Designing a minibinder against the repressor NemR

The target was the HTH-type transcriptional repressor NemR, from Actinomycetes.

Target sequence: MAEETVRERILAAAEELYYRKGYAAVGMDELRAAAGVSLRRLYAEFPAKTDIVAAVLERKHGEWESGLTTAVAEAGADPRDRLLAVYGYLEDWFCTDGFRGCAFINAFGELGGTNPEVAAIVREHKSSFQKYMSGLVTESGAPASLAAQLSILAEGAQSTAAISADPQVAVQARGAAEVLIDAAMG

Starting binder: MSYEDFEKLREKLKDPKFVEELKKAAKDGSRPDRAFANFLLDQPDEDHLDDFVDMARDSESVFRRLLS

Backbone model:
Amino acid sequence: MAEETVRERILAAAEELYYRKGYAAVGMDELRAAAGVSLRRLYAEFPAKTDIVAAVLERKHGEWESGLTTAVAEAGADPRDRLLAVYGYLEDWFCTDGFRGCAFINAFGELGGTNPEVAAIVREHKSSFQKYMSGLVTESGAPASLAAQLSILAEGAQSTAAISADPQVAVQARGAAEVLIDAAMG
Amino acid sequence: MSYEDFEKLREKLKDPKFVEELKKAAKDGSRPDRAFANFLLDQPDEDHLDDFVDMARDSESVFRRLLS
């Protein structure tokens, strides 16, 4: 069994700390201590904090892509079930311990105005979700406008659940999605 | 690469012209040069002397330029 790389230790620690505390509150000393590495090694792997932020977000994107596509695949072949599986994924996610909203929305709010690379990463991530939803809607034969509606609903659910500290928002979003899907597929 | 060199660079961080020079090195240098420049921009204290020595050695030409 291979040992975790220094880079992986740094990114795991950074992901946890940045998500819980925000980016401004986490300095390189706190990060190297949490990762169990020297400060020299941390700067050698990532010359600037913004490099770490970008790498964390890219790692989160891969995890999201894998998790979402798996959830939809498990729903089977029925287009309605596949669309609703997106909201099933949200329900499972919002119920996890420590849920504090979308890491990408949070990063954009804190850093998007001053860090063009972070803004671009977040935009690409949200564009990927929108494209994935469009693919599912195309498979269902419903009008293309359903994809935008479901995407907006999913984003709103993330923000609302985080701000309200209420994972049951995902249940409400799923109910709204059912109405939209049934009307469109009608 | 001494306590005196480290203290001199920490004092120079109070000068906006030095900080501007350091920001250029942090963007445009090799990976070790950028690492050293960003380490200094992050305002290390006396507890970081060993880290300073290590990183200054990795970026010796930038270190000497910044001291001059």

Structures and outcomes alike were computed, so every verdict came from a prediction and none from an assay.

We began with R31H+D58E, and the binder ended up with worse predicted binding. In the starting design, R31 on the binder's third helix hydrogen-bonded to the backbone of target E45 and rested against target P47. Binder D58, on the fourth helix, formed a salt bridge with target R40. The variant could not be placed reliably, so its contacts were unknown. Histidine may have lacked arginine's reach, but either substitution could have been responsible.

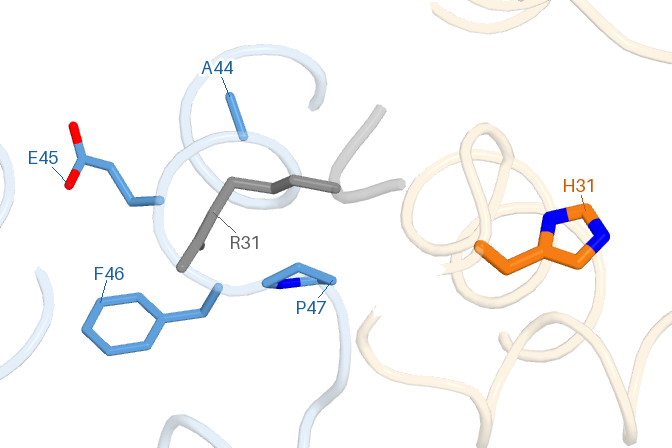
R31H, laid onto the earlier design's pose near target A44, E45, F46 and P47, with the old side chain gray, the new one orange and target residues blue. In every panel, a dashed line is a polar contact in that particular model; the discussion ignores those that don't recur across predictions.

Once R31Y+A35R was introduced, the starting design became a much weaker binder in the prediction. Binder A35, a turn along the helix from R31, had sat against target Y43 and P47. Again, no dependable arrangement emerged. Arginine may have crowded the space that suited alanine, and tyrosine may have been unable to reproduce R31's backbone hydrogen bond.

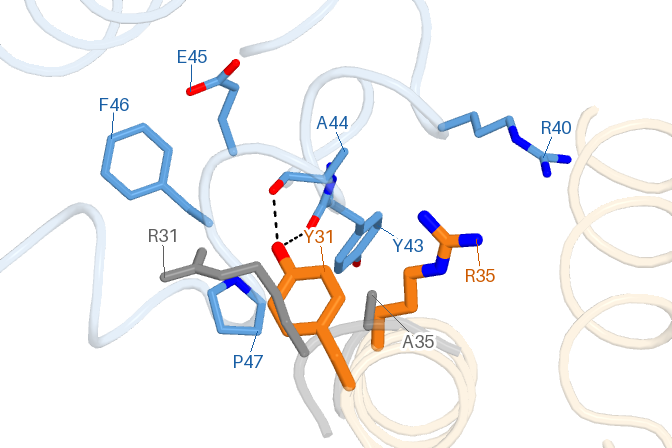
R31Y+A35R, with target R40, Y43, A44, E45, F46 and P47.

The bottom line on G29S was poorer predicted binding. Binder G29 lay in a loop with no steady hold on the target, and the variant's placement was uncertain, so contacts offered no explanation. Glycine permits backbone angles that other residues resist, and the loop may have needed them.

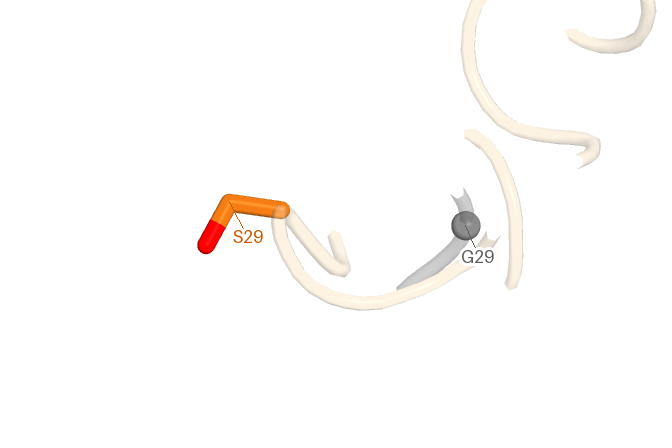
G29S, laid onto the earlier design's pose, with no target residue close enough to draw.

Next came S2N+D47K, a large predicted improvement on the starting design. Binder position 2 made no lasting target contact before or after. Binder D47, in the loop between the third and fourth helices, had made none either, but K47 formed a salt bridge with target D29. Replacing a negative charge with a positive one near that aspartate was the likelier cause, although neither substitution was tested alone. Both were carried forward in the best design so far.

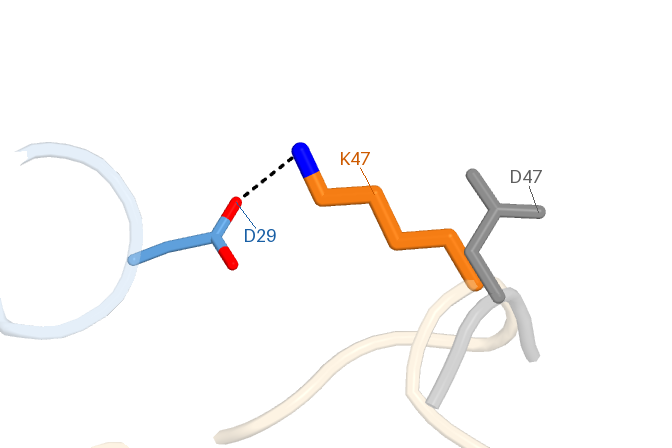
D47K, with target D29.

Under A35V+D51E, predicted binding was impaired. Binder A35 had been touching target Y43, and valine touched P47 as well. On the binder's fourth helix, E51 lay against target L39 just as D51 had. Elsewhere, however, binder R34 lost contact with target P47, and binder M55 with target R40. The larger side chains may have nudged the helices out of position, so an added local contact did not mean a better overall fit.

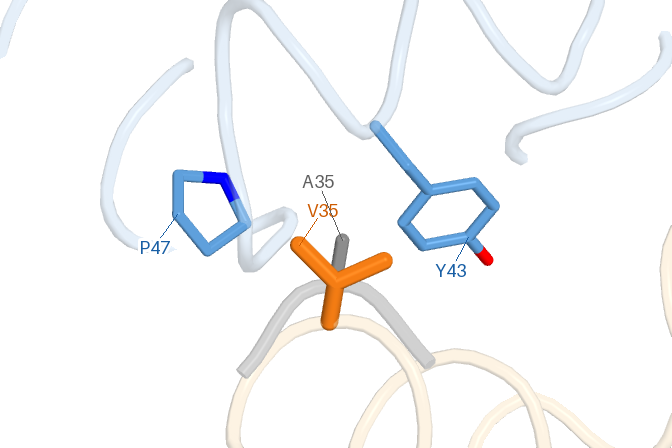
A35V, with target Y43 and P47.

As for N38D+F39H, the binder was predicted to bind far worse. On its third helix, N38 had nestled against target Y43, P47 and A48 and hydrogen-bonded to the P47 backbone, while F39 lay against target L39 and Y43. D38 instead hydrogen-bonded to target Y43 and the K49 backbone. H39 kept phenylalanine's partners, reached target M28, and added hydrogen bonds to target D29 and, through its backbone, Y43. Binder D42 also gained contacts with target G27 and M28.

But binder R31 lost target E45 and P47, and binder R34 lost P47 too. Aspartate lacks the amide that lets asparagine donate a hydrogen bond, and histidine is more polar than phenylalanine. Together they seemed to shift the helix away from the target's proline, at a cost the new bonds did not repay.

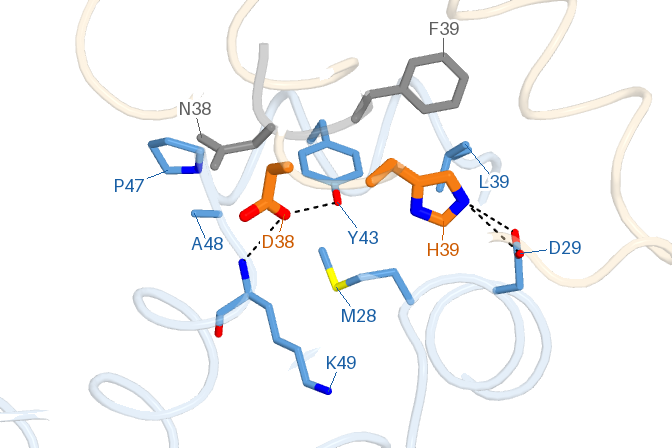
N38D+F39H, with target M28, D29, L39, Y43, P47, A48 and K49.

With H48Q introduced, the binder became much weaker by prediction. H48, beside K47 in the binder's loop, had hydrogen-bonded to target D29 while leaning on target L39. The glutamine variant had no trustworthy placement. Glutamine can also form hydrogen bonds, so the result suggested that the flat, rigid ring mattered too.

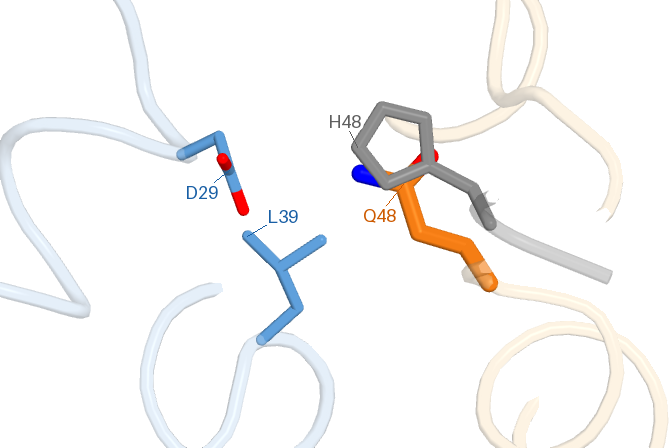
H48Q, with target D29 and L39.

For N38T+F39Y, the verdict was much poorer predicted binding. The complex was too uncertain to show what replaced binder N38's hold around target P47, or F39's on target L39 and Y43. Threonine is shorter and branched, and tyrosine would bring a hydroxyl to a largely nonpolar contact. Either could have hurt.

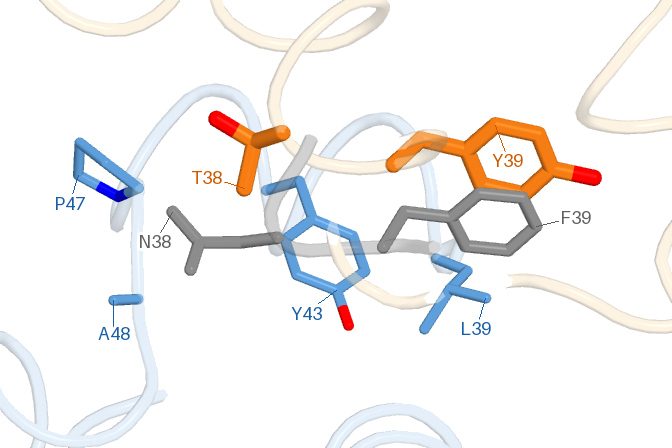
N38T+F39Y, with target L39, Y43, P47 and A48.

Then came F39V+H48N, a large predicted regression from the best design so far. Binder V39 kept target Y43 but no longer reached L39. Binder N48 still touched target L39 but lost the hydrogen bond to D29, and binder K47's salt bridge disappeared too. Binder D51 gained a hydrogen bond to the target's L39 backbone and a contact with R40, evidently not enough. Exchanging both rings for smaller side chains probably left this patch poorly covered.

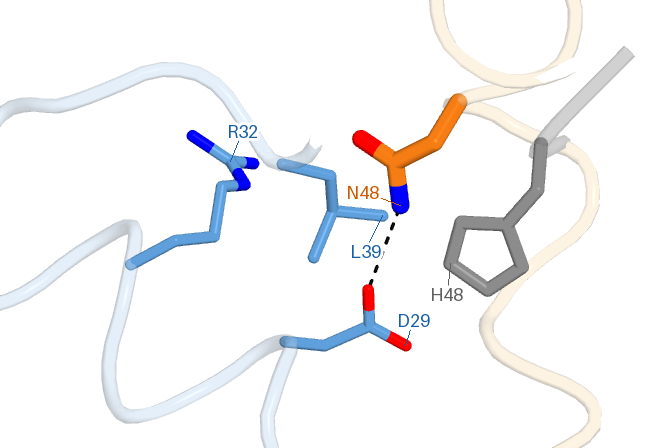
H48N, with target D29, R32 and L39.

Predicted binding under A35P+F39V was severely impaired. Both binder positions had touched target Y43, and the variant found no convincing position on the target. Proline inside a helix removes a backbone hydrogen bond and can kink it, while valine offers less surface than phenylalanine. Their separate costs were unknown.

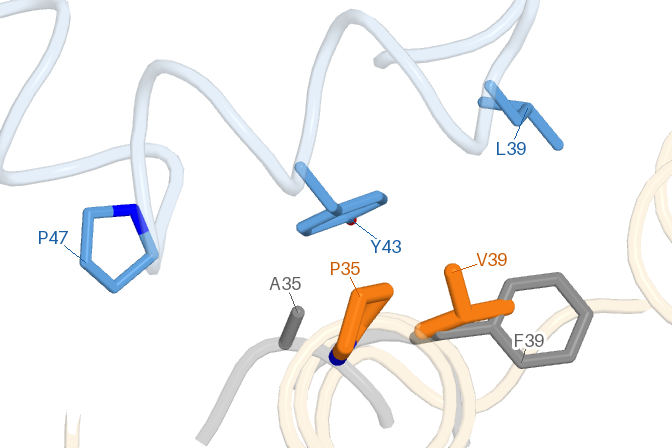
A35P+F39V, with target L39, Y43 and P47.

As for D54Q+D58Y, the binder ended up with far worse predicted binding. On its fourth helix, D54 had rested against target R40 and D58 had made the salt bridge to it. Q54 and Y58 only grazed that arginine. Removing both negative charges plausibly took away the attraction holding this part of the helix in place.

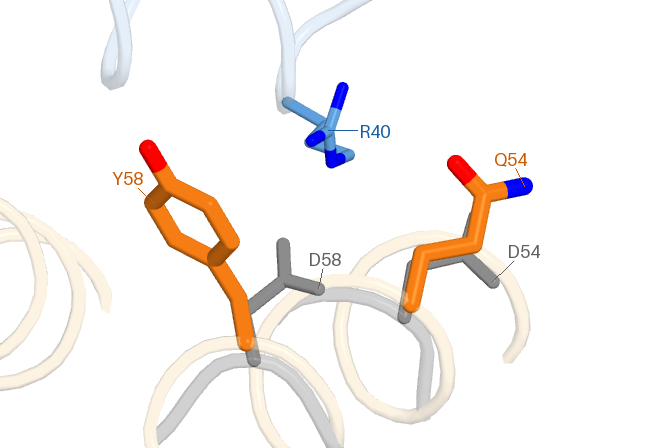
D54Q+D58Y, with target R40.

Once H48Y was introduced, the binder was predicted to be tighter. Tyrosine kept histidine's hydrogen bond to target D29 and its contact with target L39, added a hydrogen bond to target R32, and lay against both D29 and R32. Binder D51 also gained contact with target R40, including a backbone hydrogen bond. A larger ring tipped with a hydroxyl seemed well suited to this mix of nonpolar and charged surface.

The gain came even though binder K47 lost its salt bridge and now sat near the like-charged target R32. H48Y joined S2N+D47K in the best design so far.

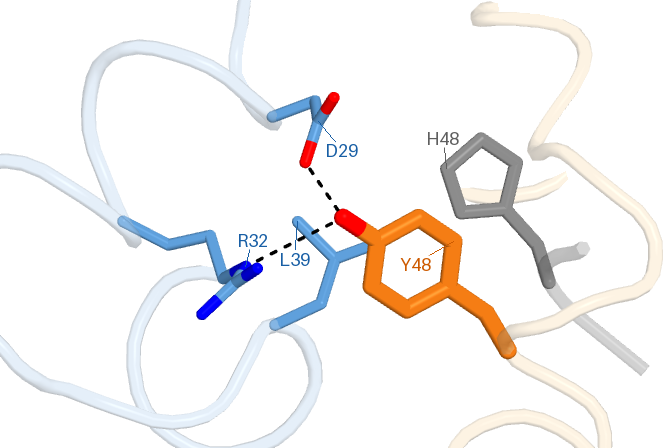
H48Y, with target D29, R32 and L39.

The bottom line on Y48H+D58E was much poorer predicted binding. The restored histidine touched only target L39, and binder D51 let go of target R40. Binder K47 moved away from target R32 and regained its salt bridge to D29, while E58 kept the bridge to R40. Those favorable charge pairs did not rescue the design, which hinted that tyrosine's contacts mattered more, although the substitution at 58 could have shared the blame.

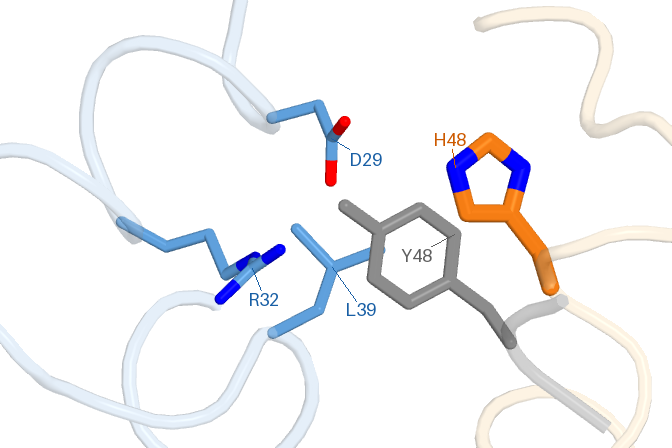
Y48H, with target D29, R32 and L39.

Next was D28E+Y48Q, a large predicted step back from the best design so far. D28, on the binder's second helix, had no steady target partner, whereas Y48 had engaged target D29, R32 and L39. The variant could not be positioned with confidence. This echoed the earlier glutamine at 48 and pointed again to the missing ring, though D28E was not tested separately.

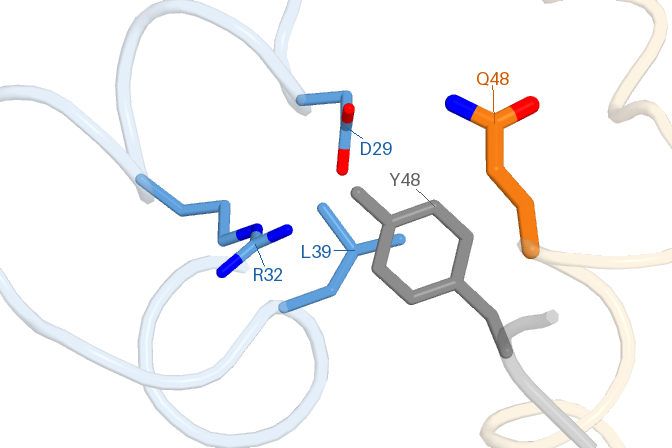
Y48Q, with target D29, R32 and L39.

Under D58E alone, predicted binding was impaired. Binder E58 still formed the salt bridge with target R40, so the contacts did not explain the loss. The longer, more flexible side chain may have made the same pairing less favorably. The drop was smaller than with Y48H+D58E, again supporting tyrosine at 48.

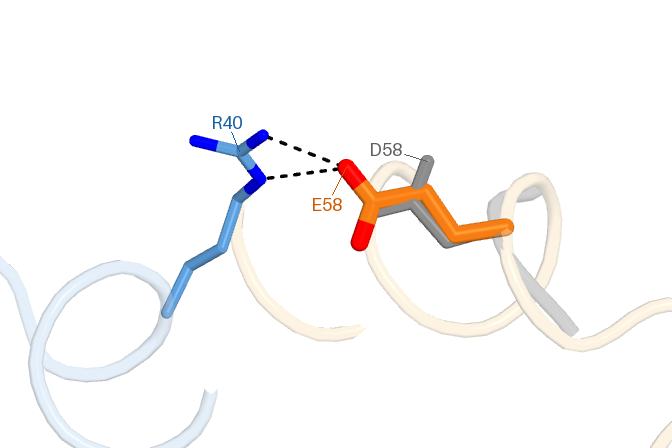
D58E, with target R40.

The best design overall carried S2N+D47K+H48Y. It had a confidently modelled interface and was predicted to bind far better than the start.

Final binder: MNYEDFEKLREKLKDPKFVEELKKAAKDGSRPDRAFANFLLDQPDEKYLDDFVDMARDSESVFRRLLS

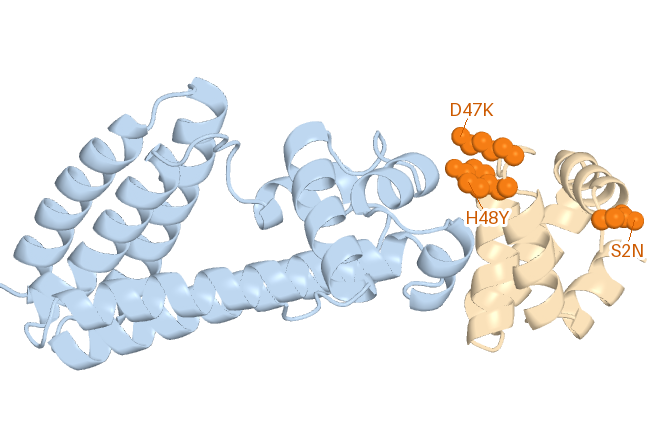
The whole final complex, with the target pale blue, the binder pale orange and the side chains that differ from the start as orange spheres.

So what did this target want? Along the binder's third helix, the predictions favored keeping a long R31 to reach the target backbone at A44 and E45, R34 against target P47, a small A35, an amide at N38 and a nonpolar ring at F39. These covered the target's L39, Y43 and P47, with binder D42 hydrogen-bonding to Y43. Substitutions here came only in pairs, so the individual preferences remained inferences.

In the binder's loop, the predictions favored tyrosine at 48, spanning target D29, R32 and L39, and probably lysine over aspartate at 47, even though its salt bridge did not persist. On the fourth helix, they favored keeping D51, D54, M55 and D58 around target R40, with aspartate preferred to glutamate at 58. They argued against replacing binder G29 with serine, putting bulk or proline at 35, giving up the rings at 39 and 48, or stripping the negative charge that faced target R40.